# Mutating an antibody against a DUF1871 protein

The target is a DUF1871 domain-containing protein from Actinomycetes. Its modelled binding site combines a helical surface with an adjoining loop.

Target sequence: MTTEDLDESARRQGNLRYLLNLWDPIGVADLVQDEYDCLLAPLWRRLSSGSSRADISEYLWYELEEHFGLDPAAHGVDAFANRLVALAGAWDGMTRER

Starting antibody Fv: VH: QVQLQESGPGLVKPSETLSLTCTVSGFSLDYNSGHWVRQAPGKGLEWLGVIDKRGNSRYNTPFTSRLTISVDTSKNQFSLKLSSVTAADTAVYYCARTAEKALTHWGQGTLVTVSS VL: EIVLTQSPDFQSVTPKEKVTITCRASQSVFYGLHWYQQKPDQSPKLLIKHASQSLSGIPSRFSGSGSGTDFTLTINSLEAEDAATYYCQQDYISPATFGQGTKLEIK

Predicted structure:
């Protein structure tokens, strides 16, 4: 594990955090930036292991309903999951030398 | 087109409370937050705080004891009160609105002078 | 708190020149950085959002680049009306913060 690998990992996780705050289903991201931090590790693991968009959508649906008490149908889950998979796809296409 | 307009007294005495209202027209506050930013004469921009449509607010650290931001969504307004003012609080005060976290719309600004 | 440091503080420029202004963050703000223009006696105006995204109604000579800690605003062929003060601003971590500003004047 090189310094460049650690920097790239931190950049990818920060981009994930930023996308979560842009999605912002609770509507609090202008006030706080850590509301969705509990989703970072689970999403990171799924995206890094190549989970499908459908698997990401299922996870997000569960978290909205069971964790946040929101109606998942009102928050564009499939569209956001596509955006997350696209982000992870750029990780593969932007692979730095090891 | 979204427009924001600050209103309130332009002169406030030291130790009193500075009070301003931002009126938003041409758009609802349903999913947007309102921000206050100020600029002392000849100085840079200073972020004061934010409020969402539910009334939840967050303030810049130096102002947490003196600043209150409130919202009235039925009137499309949000307001600022800054207590115990001194000459250091003389500034142009701007209200602004976010979309996708960027401050996309700004009021024209109002100068508030703190003087005896 | 994230400190944003702009460079230069001031620059005297000639029309038609390419101008670059930099903004360095004290820690990564990822793409959560925006650029504003403020002309004398006017309100700030959003020029670039999320580091590099252009906006309707903003001349194409303005562009932004960067992510993380190092960001650049470029004016590709300066016009006289671009004389203004330019601010970067981050929205990644509360409190939101502005850079100290870069003033451009026409020679």
């Amino acid at each position: 594990m090189t310094t460049e690998d650690l920097d790239e990992s931190a950049r990818r996780q920060g981009n994930l955090r930023y996308l979560l705050n842009l999605w912002d289903p609770i509507g609090v991201a202008d006030l706080v930036q850590d509301e969705y931090d509990c989703l970072l590790a689970p999403l990171w693991r799924r995206l890094s292991s190549g989970s499908s968009r459908a698997d990401i959508s299922e996870y997000l649906w569960y978290e909205l309903e069971e964790h946040f008490g929101l109606d998942p149908a009102a928050h564009g889950v499939d569209a956001f999951a596509n955006r997350l998979v696209a982000l992870a796809g750029a990780w593969d296409g932007m692979t730095r030398e090891r | 087109q979204v427009q924001l307009q600050e209103s309130g007294p332009g002169l406030v005495k030291p130790s009193e409370t500075l009070s301003l209202t931002c009126t938003v027209s041409g758009f609802s506050l349903d999913y947007n937050s309102g921000h206050w930013v100020r600029q002392a004469p000849g100085k840079g921009l200073e972020w004061l705080g934010v409020i969402d449509k539910r009334g939840n607010s967050r303030y810049n650290t130096p102002f947490t004891s003196r600043l209150t931001i409130s919202v009235d969504t039925s009137k499309n307004q949000f307001s600022l009160k800054l207590s115990s003012v001194t000459a250091a609080d003389t500034a142009v005060y701007y209200c602004a609105r976010t979309a996708e976290k960027a401050l996309t719309h700004w009021g024209q600004g109002t100068l508030v002078t703190v003087s005896s | 708190e994230i400190v944003l440091t702009q460079s230069p503080d001031f620059q005297s420029v000639t029309p038609k020149e390419k101008v670059t202004i930099t903004c360095r963050a004290s820690q990564s703000v990822f793409y959560g950085l925006h650029w504003y223009q403020q002309k004398p006696d006017q309100s700030p105006k959003l020029l670039i959002k999320h580091a590099s995204q252009s906006l309707s109604g903003i001349p194409s000579r303005f562009s932004g680049s960067g992510s993380g800690t190092d960001f650049t605003l470029t004016i590709n062929s300066l016009e006289a009306e671009d004389a203004a003060t330019y601010y970067c601003q981050q929205d990644y971590i509360s409190p939101a913060t502005f850079g100290q500003g870069t003033k451009l004047e026409i020679k």

Antibody residues carry H: (heavy) or L: (light) and are numbered sequentially along each chain; target residues have no prefix. The site includes helical N15, Y18 and L22 and the loop from I26 to Q33. Every structure and binding outcome here comes from computation rather than experiment. Each round mutates the baseline, the best design so far.

## Round 1: L:H50W

Is L:H50W a predicted improvement or regression in binding?

Result: A regression, so the baseline stays. L:H50 in CDR-L2 hydrogen-bonds to Y18, whereas the variant cannot be placed reliably. Tryptophan may be too bulky to preserve that bond.

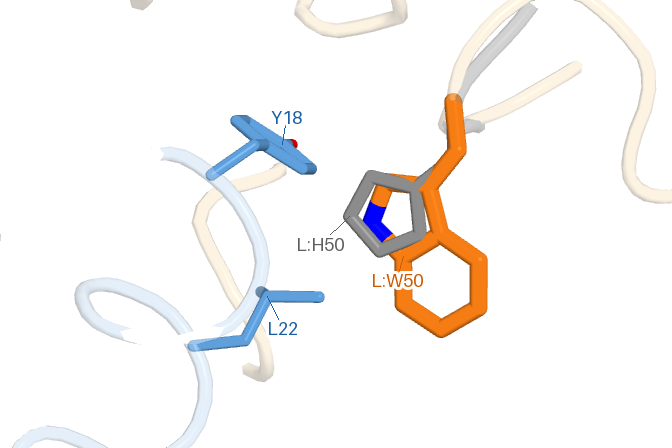
L:H50W overlaid on the earlier pose near Y18 and L22, with the old side chain gray, the new orange and target residues blue. These views use one predicted model apiece and draw its polar contacts as dashes; the text follows the consensus of the predictions, so the two can differ.

## Round 2: H:T98R + H:E100K

How is H:T98R + H:E100K expected to fare against the baseline?

Result: Worse, and it is dropped. In CDR-H3, H:T98 hydrogen-bonds to D30 and H:E100 grazes L22. The variant's binding position is uncertain. Arginine might crowd D30 despite their complementary charges, but either mutation could be responsible.

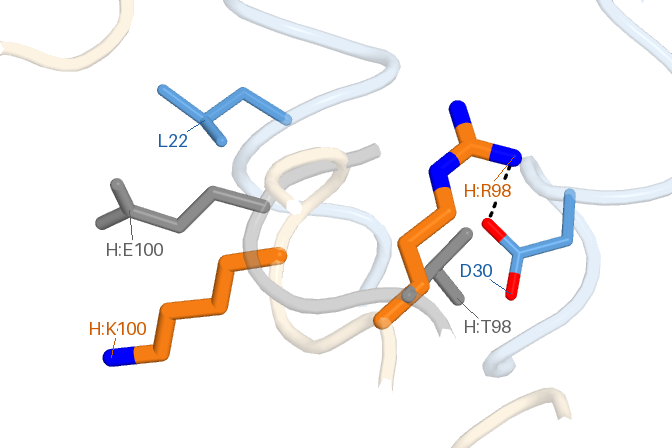
H:T98R + H:E100K with target L22 and D30.

## Round 3: H:S33T + L:D91N

Any predicted binding penalty from H:S33T + L:D91N?

Result: Yes, so neither is kept. H:S33 in CDR-H1 hydrogen-bonds to D30, and L:D91 in CDR-L3 to Y18. The variant yields no dependable complex. An added methyl or an acid-to-amide swap may be enough to disturb these bonds.

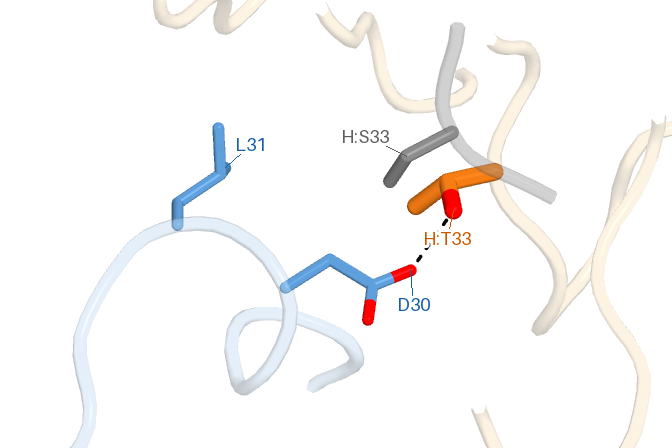
H:S33T with target D30 and L31.

## Round 4: H:V50R + L:F30R

Does H:V50R + L:F30R improve or weaken modelled binding?

Result: It weakens it, and the baseline stands. H:V50 in CDR-H2 rests against D30 and L31, while L:F30 in CDR-L1 brushes N15. No convincing arrangement emerges afterward. Long, charged arginine may fit poorly in the compact valine's place, though that mutation is not tested alone.

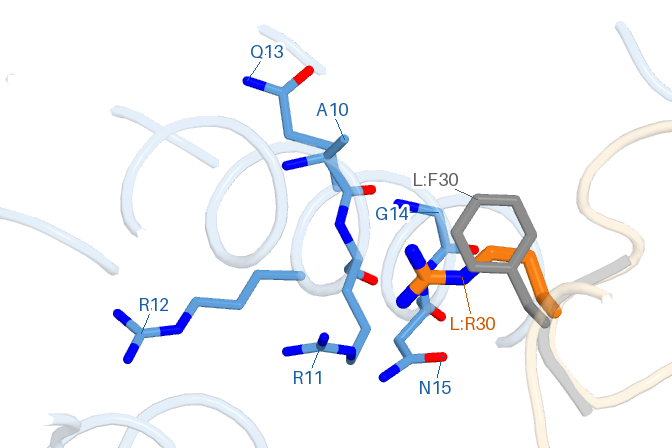
L:F30R overlaid on the earlier pose, with target A10 through N15.

## Round 5: H:D52L

How does H:D52L fare in the prediction?

Result: Worse, so aspartate stays. H:D52 in CDR-H2 lies against L31. Leucine looks like a natural partner, yet the variant has no trustworthy placement. The contacts do not explain why.

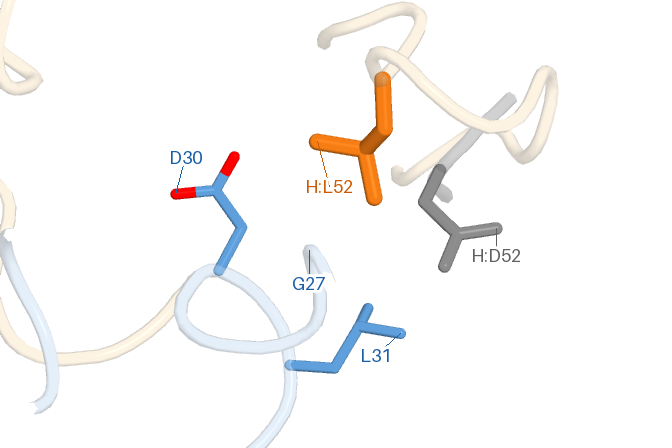
H:D52L with target G27, D30 and L31.

## Round 6: L:I93Y

Any computed binding penalty from L:I93Y?

Result: None; it is a bonus and joins the baseline. This CDR-L3 position only skims Q33, before and after. Elsewhere, L:Y31 and L:D91 settle against Y18, and L:H50 against L22, while hydrogen bonds from H:R58 to the L31 backbone and from the L:S94 backbone to Q33 disappear. The benefit seems indirect, perhaps through closer seating on the helix.

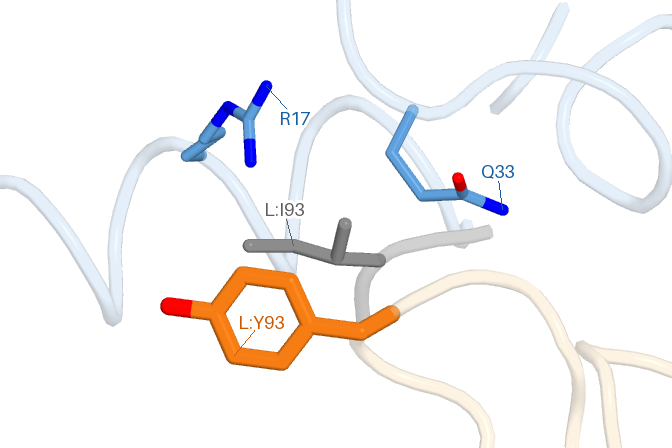
L:I93Y with target R17 and Q33.

## Round 7: H:R54N

Is H:R54N a predicted improvement or regression?

Result: Neither; it performs on par and is not kept. H:R54 in CDR-H2 hydrogen-bonds to the I26 backbone. Asparagine makes no lasting contact, while H:H35 gains one with D30. The I26 bond appears dispensable or compensated.

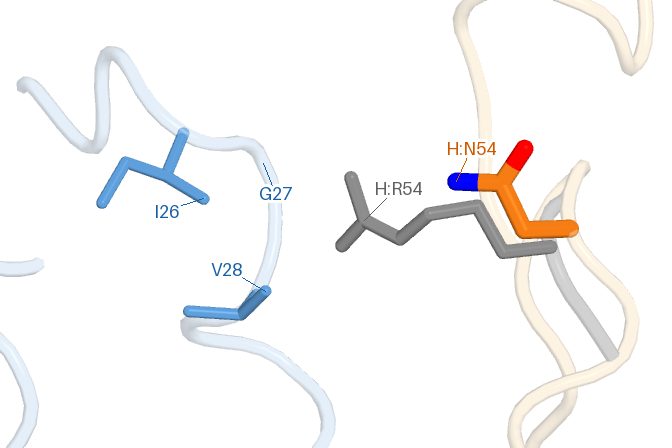
H:R54N with target I26, G27 and V28.

## Round 8: L:Y31F

How is L:Y31F expected to fare?

Result: Better, and it is carried forward. Both rings at this CDR-L1 position lie against N15 and Y18, so the contacts leave the gain unexplained. Phenylalanine may avoid the cost of partly burying a hydroxyl.

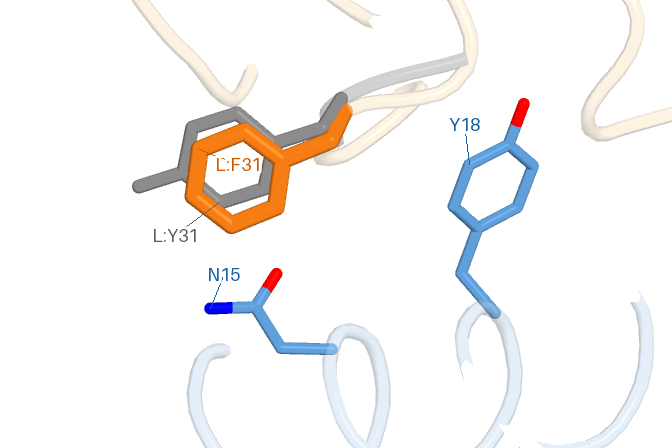
L:Y31F with target N15 and Y18.

## Round 9: L:F30Y + L:D91A

Any modelled binding penalty from L:F30Y + L:D91A?

Result: Yes, a large one; both are discarded. The ring at L:30 shifts from R11 and G14 to G14 and N15. Alanine gives up L:D91's hydrogen bond and close contact with Y18. L:H50 gains a bond to Y18, and H:R54 loses its bond to I26. Removing the aspartate is a plausible cause, but the pairing prevents certainty.

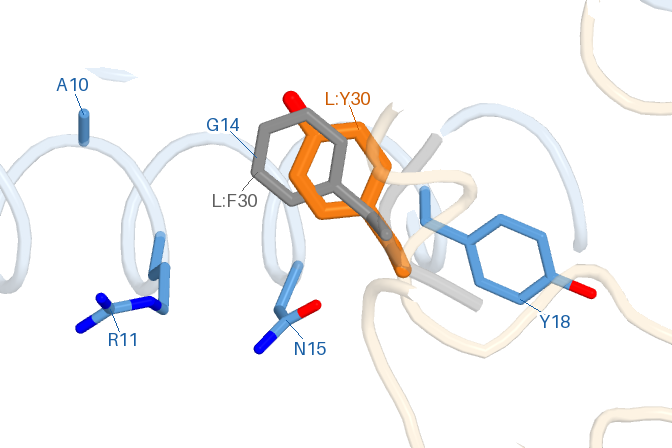
L:F30Y with target R11, G14, N15 and Y18.

## Round 10: H:K101S

Is H:K101S an improvement or a regression in computed binding?

Result: A large regression, so lysine stays. H:K101 in CDR-H3 lies along Y18 and L22 and hydrogen-bonds to the A29 backbone. With serine, no reliable complex is found. It is probably too short to bridge helix and loop.

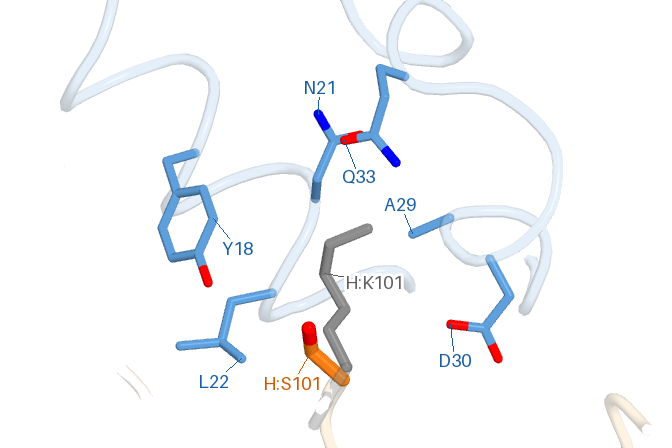
H:K101S with target Y18, N21, L22, A29, D30 and Q33.

## Round 11: H:N56L

How does H:N56L compare with the baseline in the prediction?

Result: It fares about equally and is not adopted. Either side chain at this CDR-H2 position only grazes L31. H:K101 gains a hydrogen bond to Q33 while H:R54 loses its bond to I26, changes that may cancel.

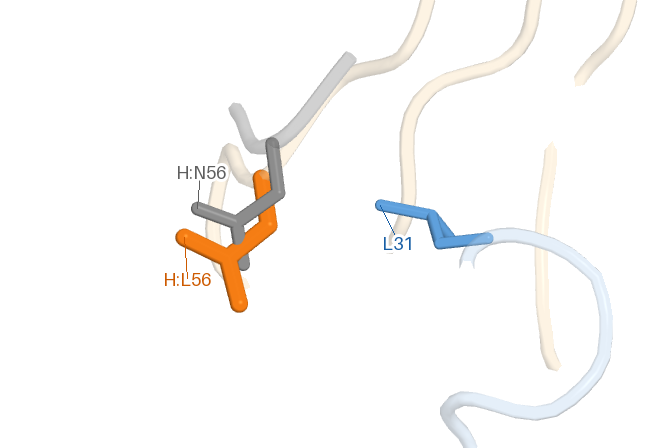
H:N56L with target L31.

## Round 12: H:K53R + H:R58L

Any expected binding penalty from H:K53R + H:R58L?

Result: None; it is a bonus, and both CDR-H2 mutations enter the baseline. H:K53 has no lasting contact, but arginine hydrogen-bonds to the I26 backbone. Leucine keeps H:R58's contact with L31. Elsewhere, H:K101 and L:S94 gain bonds to Q33, and L:S94 to the L31 backbone. Arginine's reach and leucine's nonpolar surface could both help; neither is isolated.

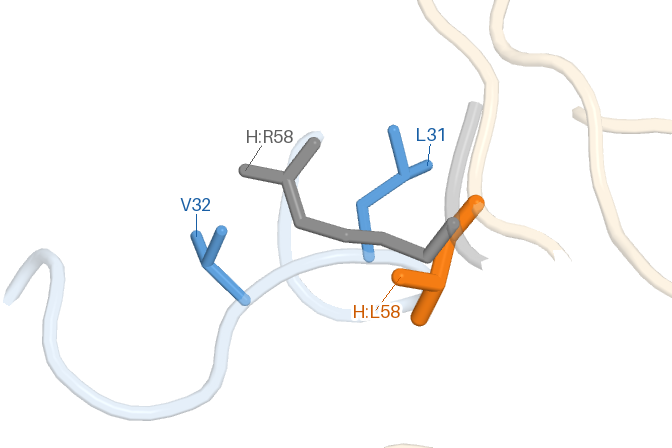
H:R58L with target L31 and V32.

## Round 13: H:R54H

Does H:R54H improve or weaken predicted binding?

Result: Neither, so the baseline holds. Histidine retains arginine's bond to the I26 backbone. H:R53 gains a bond to the P25 backbone, while H:T98 loses its packing against D30. As with asparagine, the position seems tolerant.

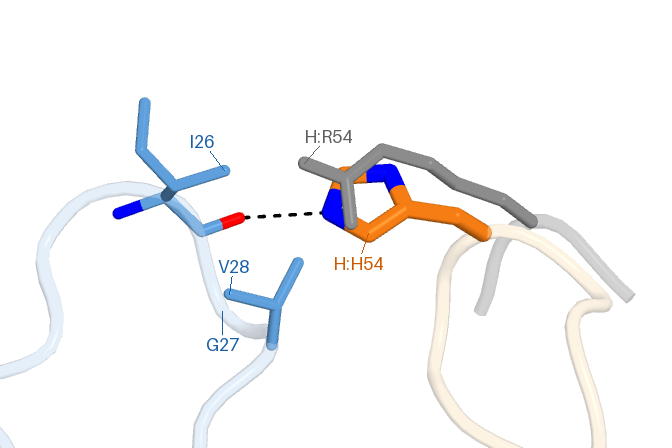
H:R54H with target I26, G27 and V28.

## Round 14: L:Y92T

How is L:Y92T predicted to fare?

Result: Far worse, so tyrosine remains. L:Y92 in CDR-L3 covers G14 and Y18, whereas threonine reaches only Y18. H:K101 also loses contact with N21 and its bond to Q33, and L:F31 loses L19. The broad ring probably fills space over glycine that threonine cannot.

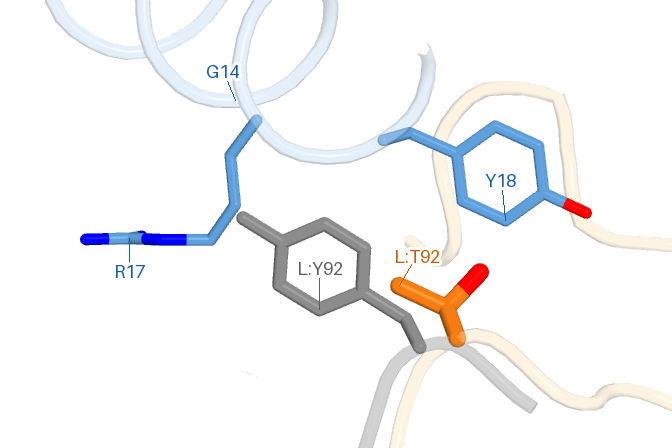
L:Y92T with target G14, R17 and Y18.

## Round 15: H:N56F

Any computed binding penalty from H:N56F?

Result: None, and no bonus either; the baseline is unchanged. Like asparagine and leucine, phenylalanine merely brushes L31, suggesting a peripheral position.

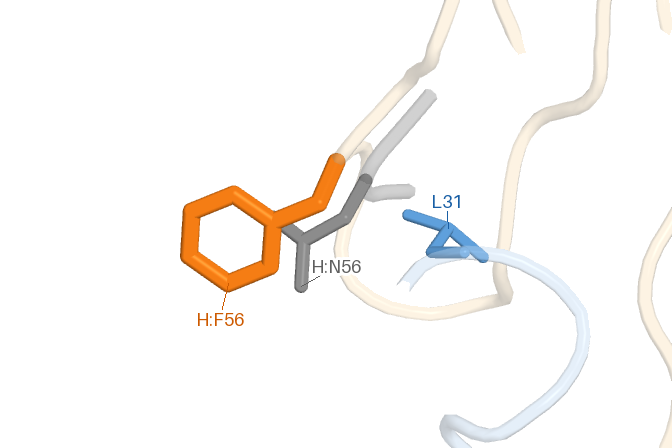
H:N56F with target L31.

## The final design

The best design carries L:I93Y + L:Y31F + H:K53R + H:R58L. It is predicted to bind far better than the start, with a confidently modelled interface.

Final sequence: VH: QVQLQESGPGLVKPSETLSLTCTVSGFSLDYNSGHWVRQAPGKGLEWLGVIDRRGNSLYNTPFTSRLTISVDTSKNQFSLKLSSVTAADTAVYYCARTAEKALTHWGQGTLVTVSS VL: EIVLTQSPDFQSVTPKEKVTITCRASQSVFFGLHWYQQKPDQSPKLLIKHASQSLSGIPSRFSGSGSGTDFTLTINSLEAEDAATYYCQQDYYSPATFGQGTKLEIK

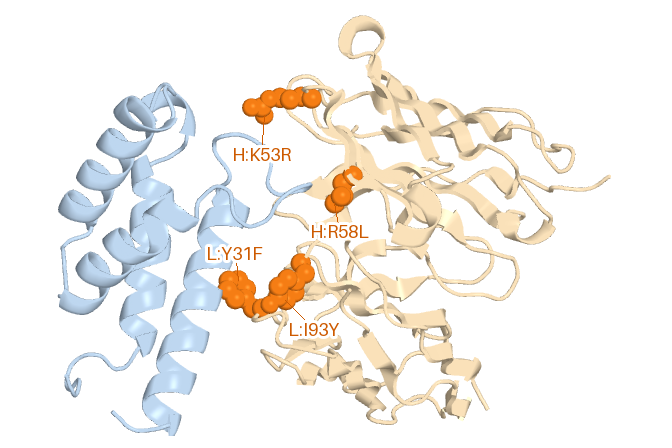
The final complex, with the target pale blue, the antibody pale orange and mutated side chains as orange spheres.

## What this target wants

On the helix, the predictions favor aromatic rings around Y18, with phenylalanine at L:31 and tyrosine at L:92, alongside L:H50 and probably the hydrogen-bond acceptor L:D91. Tyrosine at L:93 appears to help indirectly. The long lysine at H:101 links helix and loop.

On the loop, the favored design surrounds D30 with polar H:S33, H:H35 and H:T98, and meets L31 with H:V50, H:D52 and H:L58. H:R53, favored jointly with H:L58, reaches the I26 backbone.

The predictions argue most strongly against shrinking H:K101 or L:Y92, and against L:F30Y + L:D91A. They also disfavor tryptophan at L:50, leucine at H:52 and the tested pairs that alter D30's partners. The substitutions tried at H:54 and H:56 make little difference.